The target is UPF0235 protein KKH43_03895, from Bacteria candidate phyla.

Target sequence: MSKDTSALIISVTVIPRAKKQEVIPLSETQYKVKVHDAPEKGKANKEVVRLLADYFKVNKRNVRIVKGETGRSKIVEVHQ

Starting antibody Fv, numbered sequentially along each chain: VH: QVQLQQSGAELVRPGTSVKISCKASGYTFTDLIIGWVKQRPGHGLEWIGDIVAQRGLINYNEKFKGKATLTADTSSSTAYMQLSSLTSEDSAVYFCATSYNFRKYWGQGTTLTVSS VL: DIQMTQSSSSFSVSLGDRTTITCKASEDIDLFLAWFQQKPGNAPRLLISGASSRQTGVPSRFSGSGSGKDYTLSITSLQTEDVATYYCQQVFNLSLTFGGGTKLEIK

The two are predicted to dock like this:
């Protein structure tokens, strides 16, 4: 069943231990996200969500990692 | 919101080059990724490539490497696609497009006719 | 490259009918699929993103579904303004491949 609200599905590659945190668009659906944190998944995931929410100008609760929560390659939904 | 205005129709000879422009307004150009799509009658839509305006990162469809060259001019908020060594197979409508704020915006299309 | 196949190039349909348009990917694309509508003389219009997420302003008679390699666009109660060509596009990788298109015509 189709959803009634606008949403994006994106692929994210996480780069841990980066000097600078940033969101780098590679395409309309593929992003690289650099975080300071070590690859400890829970901590890095929080920063990925925060950085993506800032980038897409949405609330953090509208950003959800739907696949790859424990890995560096993630599928993320972003809702308006 | 975002508007993409493409340059006008072109009638050109085989073997020449053409440069199609796509001017963006209504948003910060450097935050955009401008994609290009070719449409020939009977061949549907073909993705040519896109350019990330902020960094000049370019992704090409392998079929269009050597044919298309994508550039962006941040000072004029304009993306360009140059097509080289034109043949009749390059005759098509070309669209630019971008996604912003959960929507997709398209230019009006530029018709290219390559004729001897 | 990921190949996208729309098995029918055209349909002739009656007003008010339900129709489905299929799109098959050559490999799993994990819901990274968009559907576009295009009428003659116009740019394409995005209808569905993420396989099932309907864009704002798109009538509820349009719906998308599918997973893995197999995706469908459904139009219930076909209207005259739905006469168009419909394209799928994979957005899973950077090749961004379109299907060949499916043209709907009125009987």
């Amino acid at each position: 069943m189709s959803k009634d609200t606008s949403a994006l599905i994106i692929s994210v590659t996480v780069i841990p231990r980066a000097k600078k945190q940033e969101v780098i668009p590679l395409s309309e659906t593929q992003y690289k996200v650099k975080v300071h944190d070590a690859p400890e998944k829970g901590k890095a995931n929080k920063e990925v969500v925060r950085l993506l929410a800032d980038y897409f100008k949405v609330n953090k609760r509208n950003v959800r990692i739907v696949k790859g929560e424990t890995g560096r390659s993630k599928i993320v939904e972003v809702h308006q | 919101q975002v508007q993409l205005q493409q340059s006008g129709a072109e009638l050109v000879r085989p073997g020449t080059s053409v440069k199609i422009s796509c001017k963006a307004s209504g948003y910060t150009f450097t935050d955009l990724i401008i994609g290009w799509v070719k449409q020939r009658p009977g061949h549907g839509l073909e993705w040519i490539g896109d350019i990330v305006a902020q960094r000049g990162l370019i992704n090409y469809n392998e079929k269009f490497k050597g044919k298309a060259t994508l550039t962006a001019d941040t000072s004029s908020s304009t993306a360009y696609m140059q097509l080289s060594s034109l043949t009749s197979e390059d005759s098509a409508v070309y669209f630019c497009a971008t996604s912003y704020n959960f929507r997709k915006y398209w230019g009006q299309g530029t018709t290219l006719t390559v004729s001897s | 490259d990921i190949q996208m196949t729309q098995s029918s190039s055209s349909f002739s349909v009656s007003l008010g009918d339900r129709t489905t348009i299929t799109c098959k990917a050559s490999e799993d694309i994990d819901l990274f699929l968009a559907w576009f509508q295009q009428k003659p003389g116009n740019a394409p219009r995005l209808l569905i993103s993420g396989a099932s997420s309907r864009q704002t302003g798109v009538p509820s008679r349009f719906s998308g579904s599918g997973s893995g390699k197999d995706y469908t666009l459904s139009i219930t109660s076909l209207q005259t303004e739905d006469v168009a060509t419909y394209y799928c596009q994979q957005v899973f990788n950077l090749s961004l491949t379109f299907g060949g298109g499916t043209k709907l015509e009125i009987k």

All structures and outcomes here are a model's predictions, plausible but untested by experiment.

The first variant, heavy F102P, ranks far lower than the starting design. Phe102 in CDR-H3 rests against target Ser6, Ala7, Leu8, Val58, Val78, His79 and Gln80, and with proline the model finds no reliable binding arrangement. Proline probably both leaves this partly hydrophobic patch uncovered and restricts the loop's backbone.

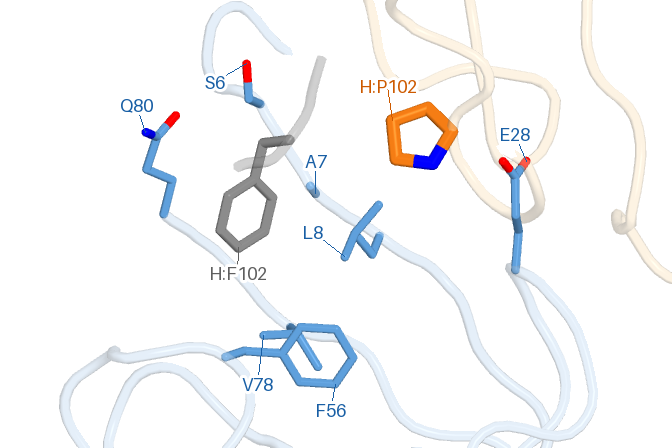
Heavy F102P overlaid on the earlier pose near target Leu8, Val78 and Gln80, with the old side chain gray, the new one orange and target residues blue. These views use one predicted model apiece and draw its polar contacts as dashes; the text follows the consensus of the predictions, so the two can differ.

Heavy Y27H is predicted to be very harmful. Tyr27 in CDR-H1 only grazes target Lys57, and histidine makes no lasting contact. The binder shifts, however, and target Glu28 loses its packing against heavy Ile33 and its backbone hydrogen bond from heavy Ser99. The tyrosine may support the shape of the binding loops.

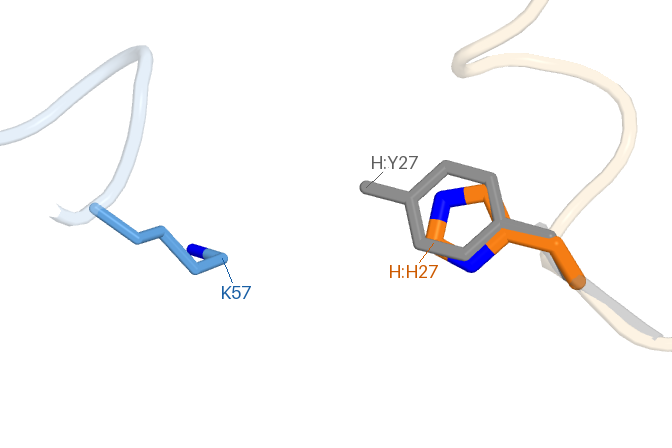
Heavy Y27H beside target Lys57.

The pair heavy R55Y / light V91T ranks much lower. Heavy Arg55 in CDR-H2 forms a salt bridge with target Glu22 and lies against Ile24, while light Val91 in CDR-L3 meets target Thr29 through packing and a backbone hydrogen bond. The variant cannot be placed with confidence. Tyrosine lacks the charge for the salt bridge, but either mutation could be responsible.

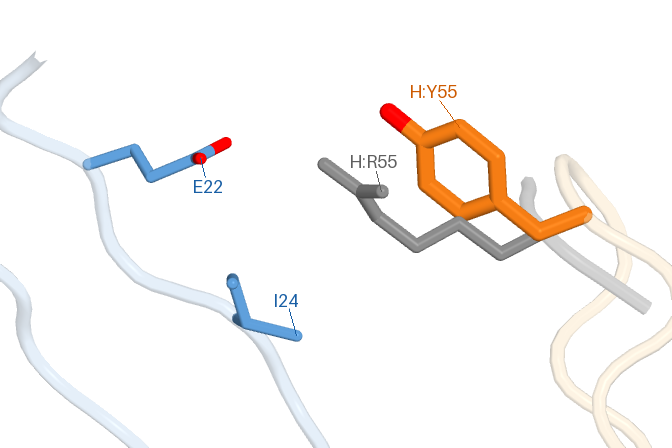
Heavy R55Y superimposed on the earlier pose, with target Glu22 and Ile24.

With heavy F102L / light F32I, the design falls far down the ranking. Light Phe32 in CDR-L1 covers target Ile9, Ile10, Ser11, Thr29 and Ile75, a broad footprint like that of heavy Phe102. Both replacements remain hydrophobic, yet no dependable complex emerges, suggesting that at least one site needs a large, flat ring.

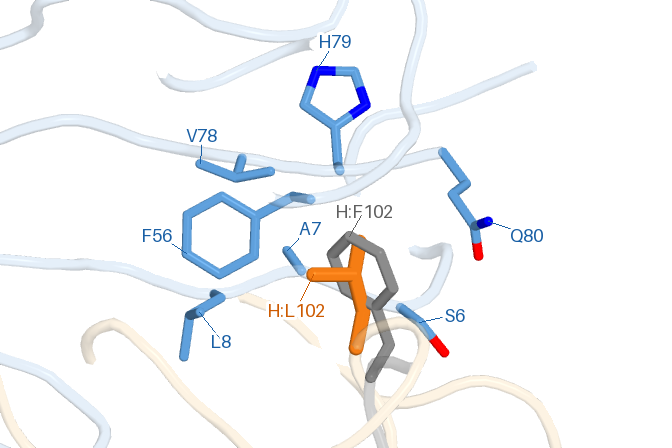
Heavy F102L among target Leu8, Phe56, Val78 and His79.

Heavy K104R / light S49D is predicted to do substantial harm. Heavy Lys104 in CDR-H3 makes a salt bridge with target Glu28, and light Ser49, a framework residue, hydrogen-bonds to the backbone of target Ala7. The variant's placement is uncertain. Arginine keeps the charge but changes the geometry, whereas aspartate cannot donate a hydrogen bond as serine can; either might matter.

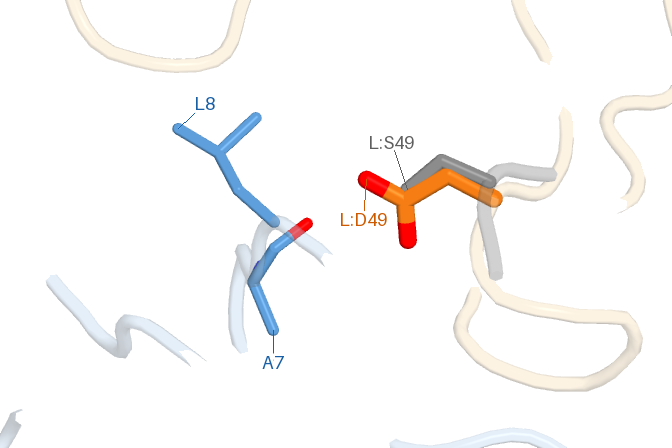
Light S49D laid over the earlier pose, next to target Ala7 and Leu8.

Combining heavy L57I / heavy F102V gives a much lower rank. Leu57 in CDR-H2 touches target Leu26 in the starting design, while the variant has no trustworthy pose. Isoleucine preserves leucine's size and hydrophobicity, so the likelier culprit is valine, which seems too short to span the patch beneath Phe102.

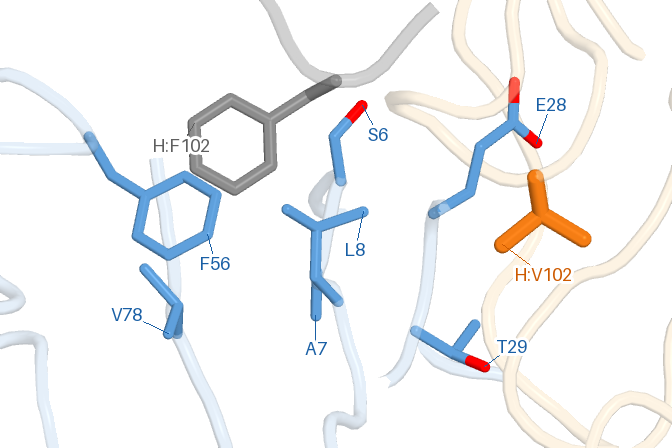
Heavy F102V overlaid on the earlier pose, with target Ser6, Leu8 and Val78.

On its own, light V91T is predicted to be strongly harmful. Threonine has nearly valine's shape, but puts a hydroxyl on the side chain that lay against target Thr29, and the model no longer settles on a complex. A nonpolar surface appears to matter here. This mutation could also account for the drop with heavy R55Y, leaving that tyrosine's effect unknown.

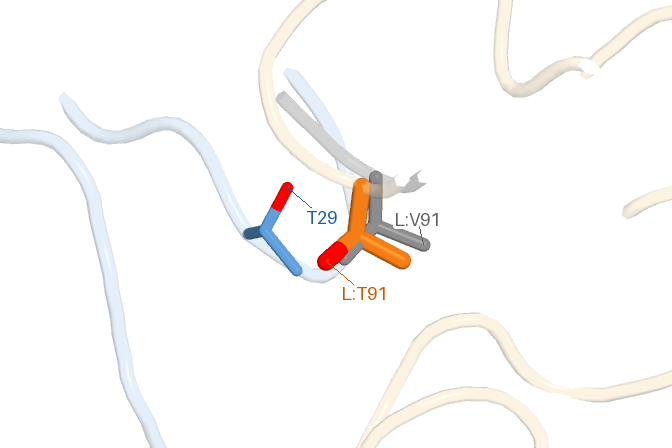
Light V91T superimposed on the earlier pose beside target Thr29.

Heavy F102L / light V91T ranks far below the start. It alters the contacts around target Leu8 and Thr29 together, and no convincing arrangement remains. Since light V91T is damaging alone, this says little about the leucine.

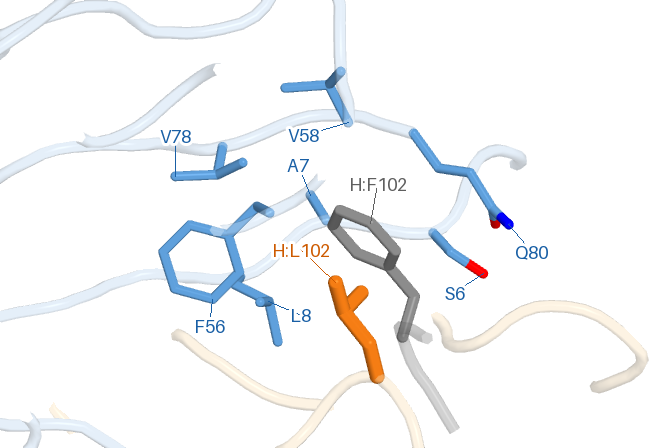
Heavy F102L laid over the earlier pose, near target Leu8, Val58 and Val78.

Heavy I33V ranks higher and becomes the best design so far. Although shorter by a carbon, valine keeps this CDR-H1 position against target Ser27 and Glu28. Elsewhere, heavy Val52 gains contact with target Pro25, and light Ser53 gains a hydrogen bond to the backbone of target Ala7. The smaller side chain may let the surfaces settle closer together.

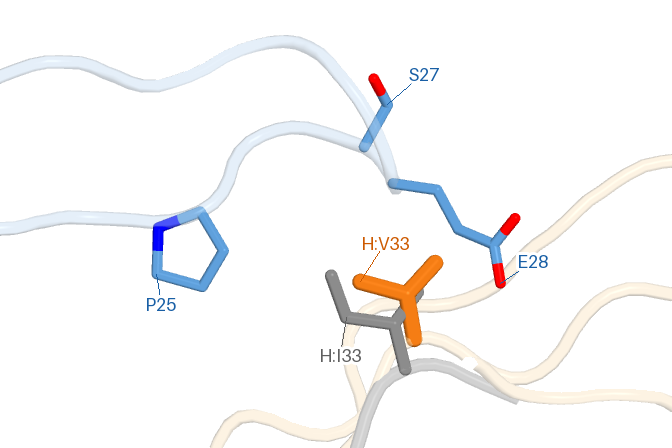
Heavy I33V with target Pro25, Ser27 and Glu28.

At the same position, heavy V33E is predicted to be very harmful, so valine stays. Its packing against target Ser27 and Glu28 gives way to an unresolved pose. Glutamate adds length and a negative charge near Glu28, so crowding and repulsion are plausible causes.

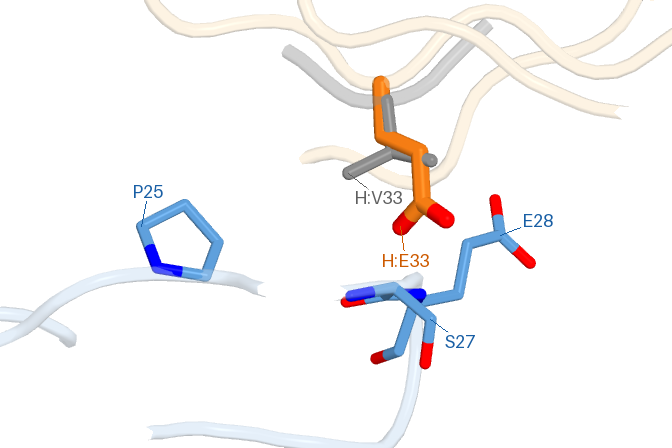
Heavy V33E overlaid on the earlier pose, facing target Pro25, Ser27 and Glu28.

Heavy D31Y / light R54Q ranks far lower than the best design so far. Heavy position 31 in CDR-H1 merely brushes target Tyr55 with either side chain. Light Arg54 in CDR-L2 lies against target Ser2 and Asp4, whereas glutamine only skims Thr5 and Ser6. Heavy Val33 picks up target Pro25 but leaves Glu28, which also loses its backbone hydrogen bond from heavy Ser99. Either disturbance could contribute.

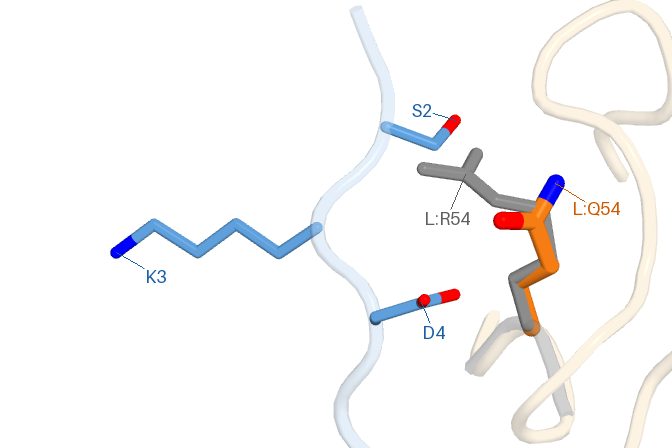
Light R54Q near target Ser2, Lys3 and Asp4.

Considerable harm is predicted for heavy D31Y / heavy F102L. Tyr31 scarcely reaches target Tyr55, and Leu102 keeps most of the ring's partners but loses target Ala7 and Val58. Light Phe32 comes away from target Thr29, and the same Glu28 contacts disappear as in the previous variant. That recurrence casts suspicion on the shared D31Y, although neither mutation is tested alone.

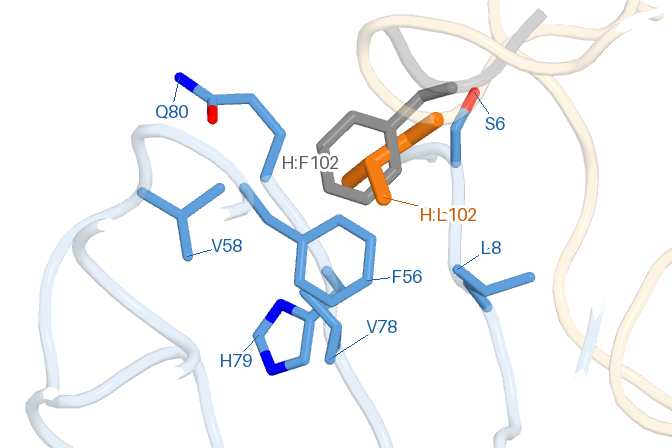
Heavy F102L with target Leu8, Val58, Val78 and Gln80.

Heavy N59D lowers the rank sharply. Asn59 in CDR-H2 hydrogen-bonds to the backbone of target Leu26, and with aspartate the binder has no well-defined position. The two side chains are similar in size, so the likely problem is exchanging a hydrogen-bond donor for a negative charge.

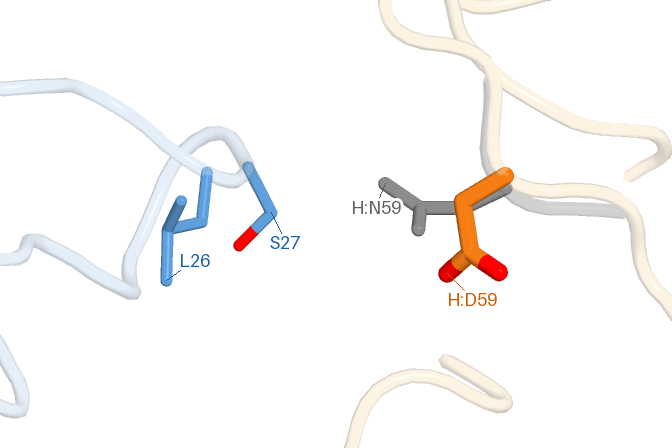
Heavy N59D superimposed on the earlier pose, by target Leu26 and Ser27.

Heavy L57I / light D30A is predicted to be helpful, and both mutations are carried forward. Heavy Ile57 retains the contact with target Leu26. Light Asp30 in CDR-L1 forms a salt bridge with target Lys67 and packs against Ile75, while alanine only grazes Ile9 and Ile75. Heavy Asp31 gains contact with target Pro25. These changes do not clearly explain the gain, and neither mutation can be credited alone. The salt bridge appears dispensable, and the tolerance of isoleucine adds to the case against heavy F102V.

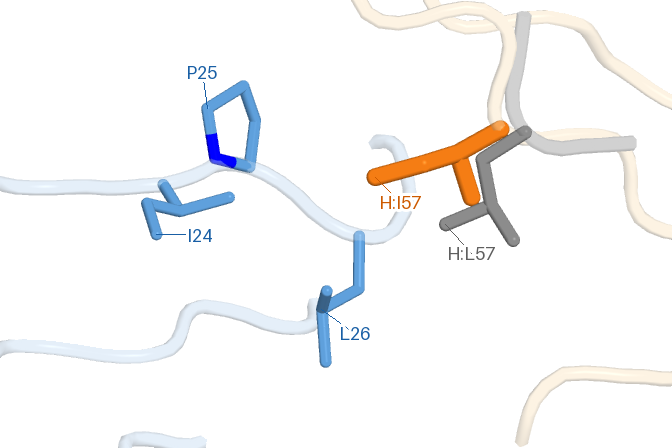
Heavy L57I alongside target Ile24, Pro25 and Leu26.

Heavy N101T ranks lower and is not kept. This CDR-H3 residue trades a faint contact with target Gln80 for faint ones with Leu8 and Phe56, while heavy Phe29 gains packing against target Lys57. The contacts offer no clear reason for the decline.

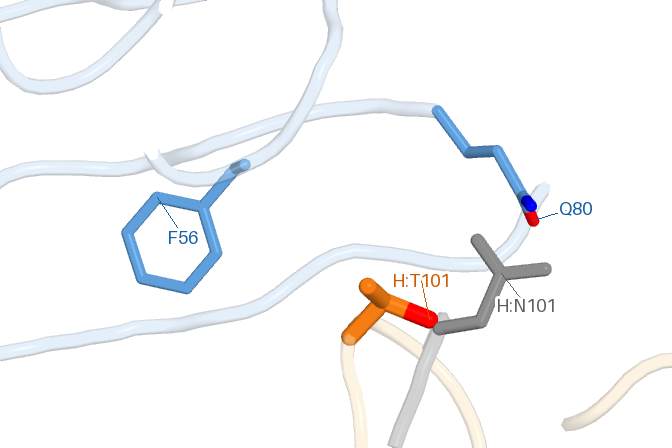
Heavy N101T with target Phe56 and Gln80.

The overall best design carries heavy I33V / heavy L57I / light D30A. It ranks far higher than the start, and its interface is predicted with confidence.

Final sequence: VH: QVQLQQSGAELVRPGTSVKISCKASGYTFTDLVIGWVKQRPGHGLEWIGDIVAQRGIINYNEKFKGKATLTADTSSSTAYMQLSSLTSEDSAVYFCATSYNFRKYWGQGTTLTVSS VL: DIQMTQSSSSFSVSLGDRTTITCKASEDIALFLAWFQQKPGNAPRLLISGASSRQTGVPSRFSGSGSGKDYTLSITSLQTEDVATYYCQQVFNLSLTFGGGTKLEIK

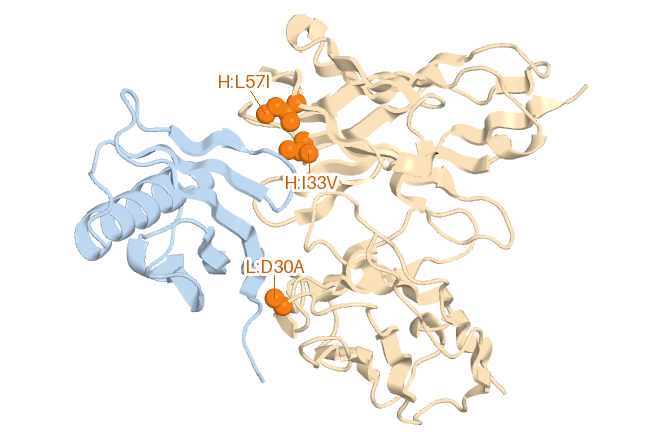
The final complex, with the target pale blue, the binder pale orange and side chains that differ from the start as orange spheres.

Against this target, the predictions favor keeping aromatic rings at heavy 102, over target Leu8, Val58 and Val78, and at light 32, over target Ile9, Ile10 and Ile75. They also favor compact nonpolar side chains along the target loop from Leu26 to Thr29: valine at heavy 33 and light 91, and isoleucine or leucine at heavy 57.

The favored polar contacts run from heavy Asn59 to the target Leu26 backbone, heavy Ser99 and Lys104 to target Glu28, heavy Arg55 to target Glu22, and light Ser49 and Ser53 to the target Ala7 backbone. Of these, only Asn59 is tested alone. Light 30 does not appear to need a charge.

The predictions argue against acidic residues at heavy 33 and 59, threonine at light 91, proline at heavy 102 and histidine in place of heavy Tyr27. Smaller aliphatic replacements for either phenylalanine also fare poorly, though that evidence comes only from paired mutations.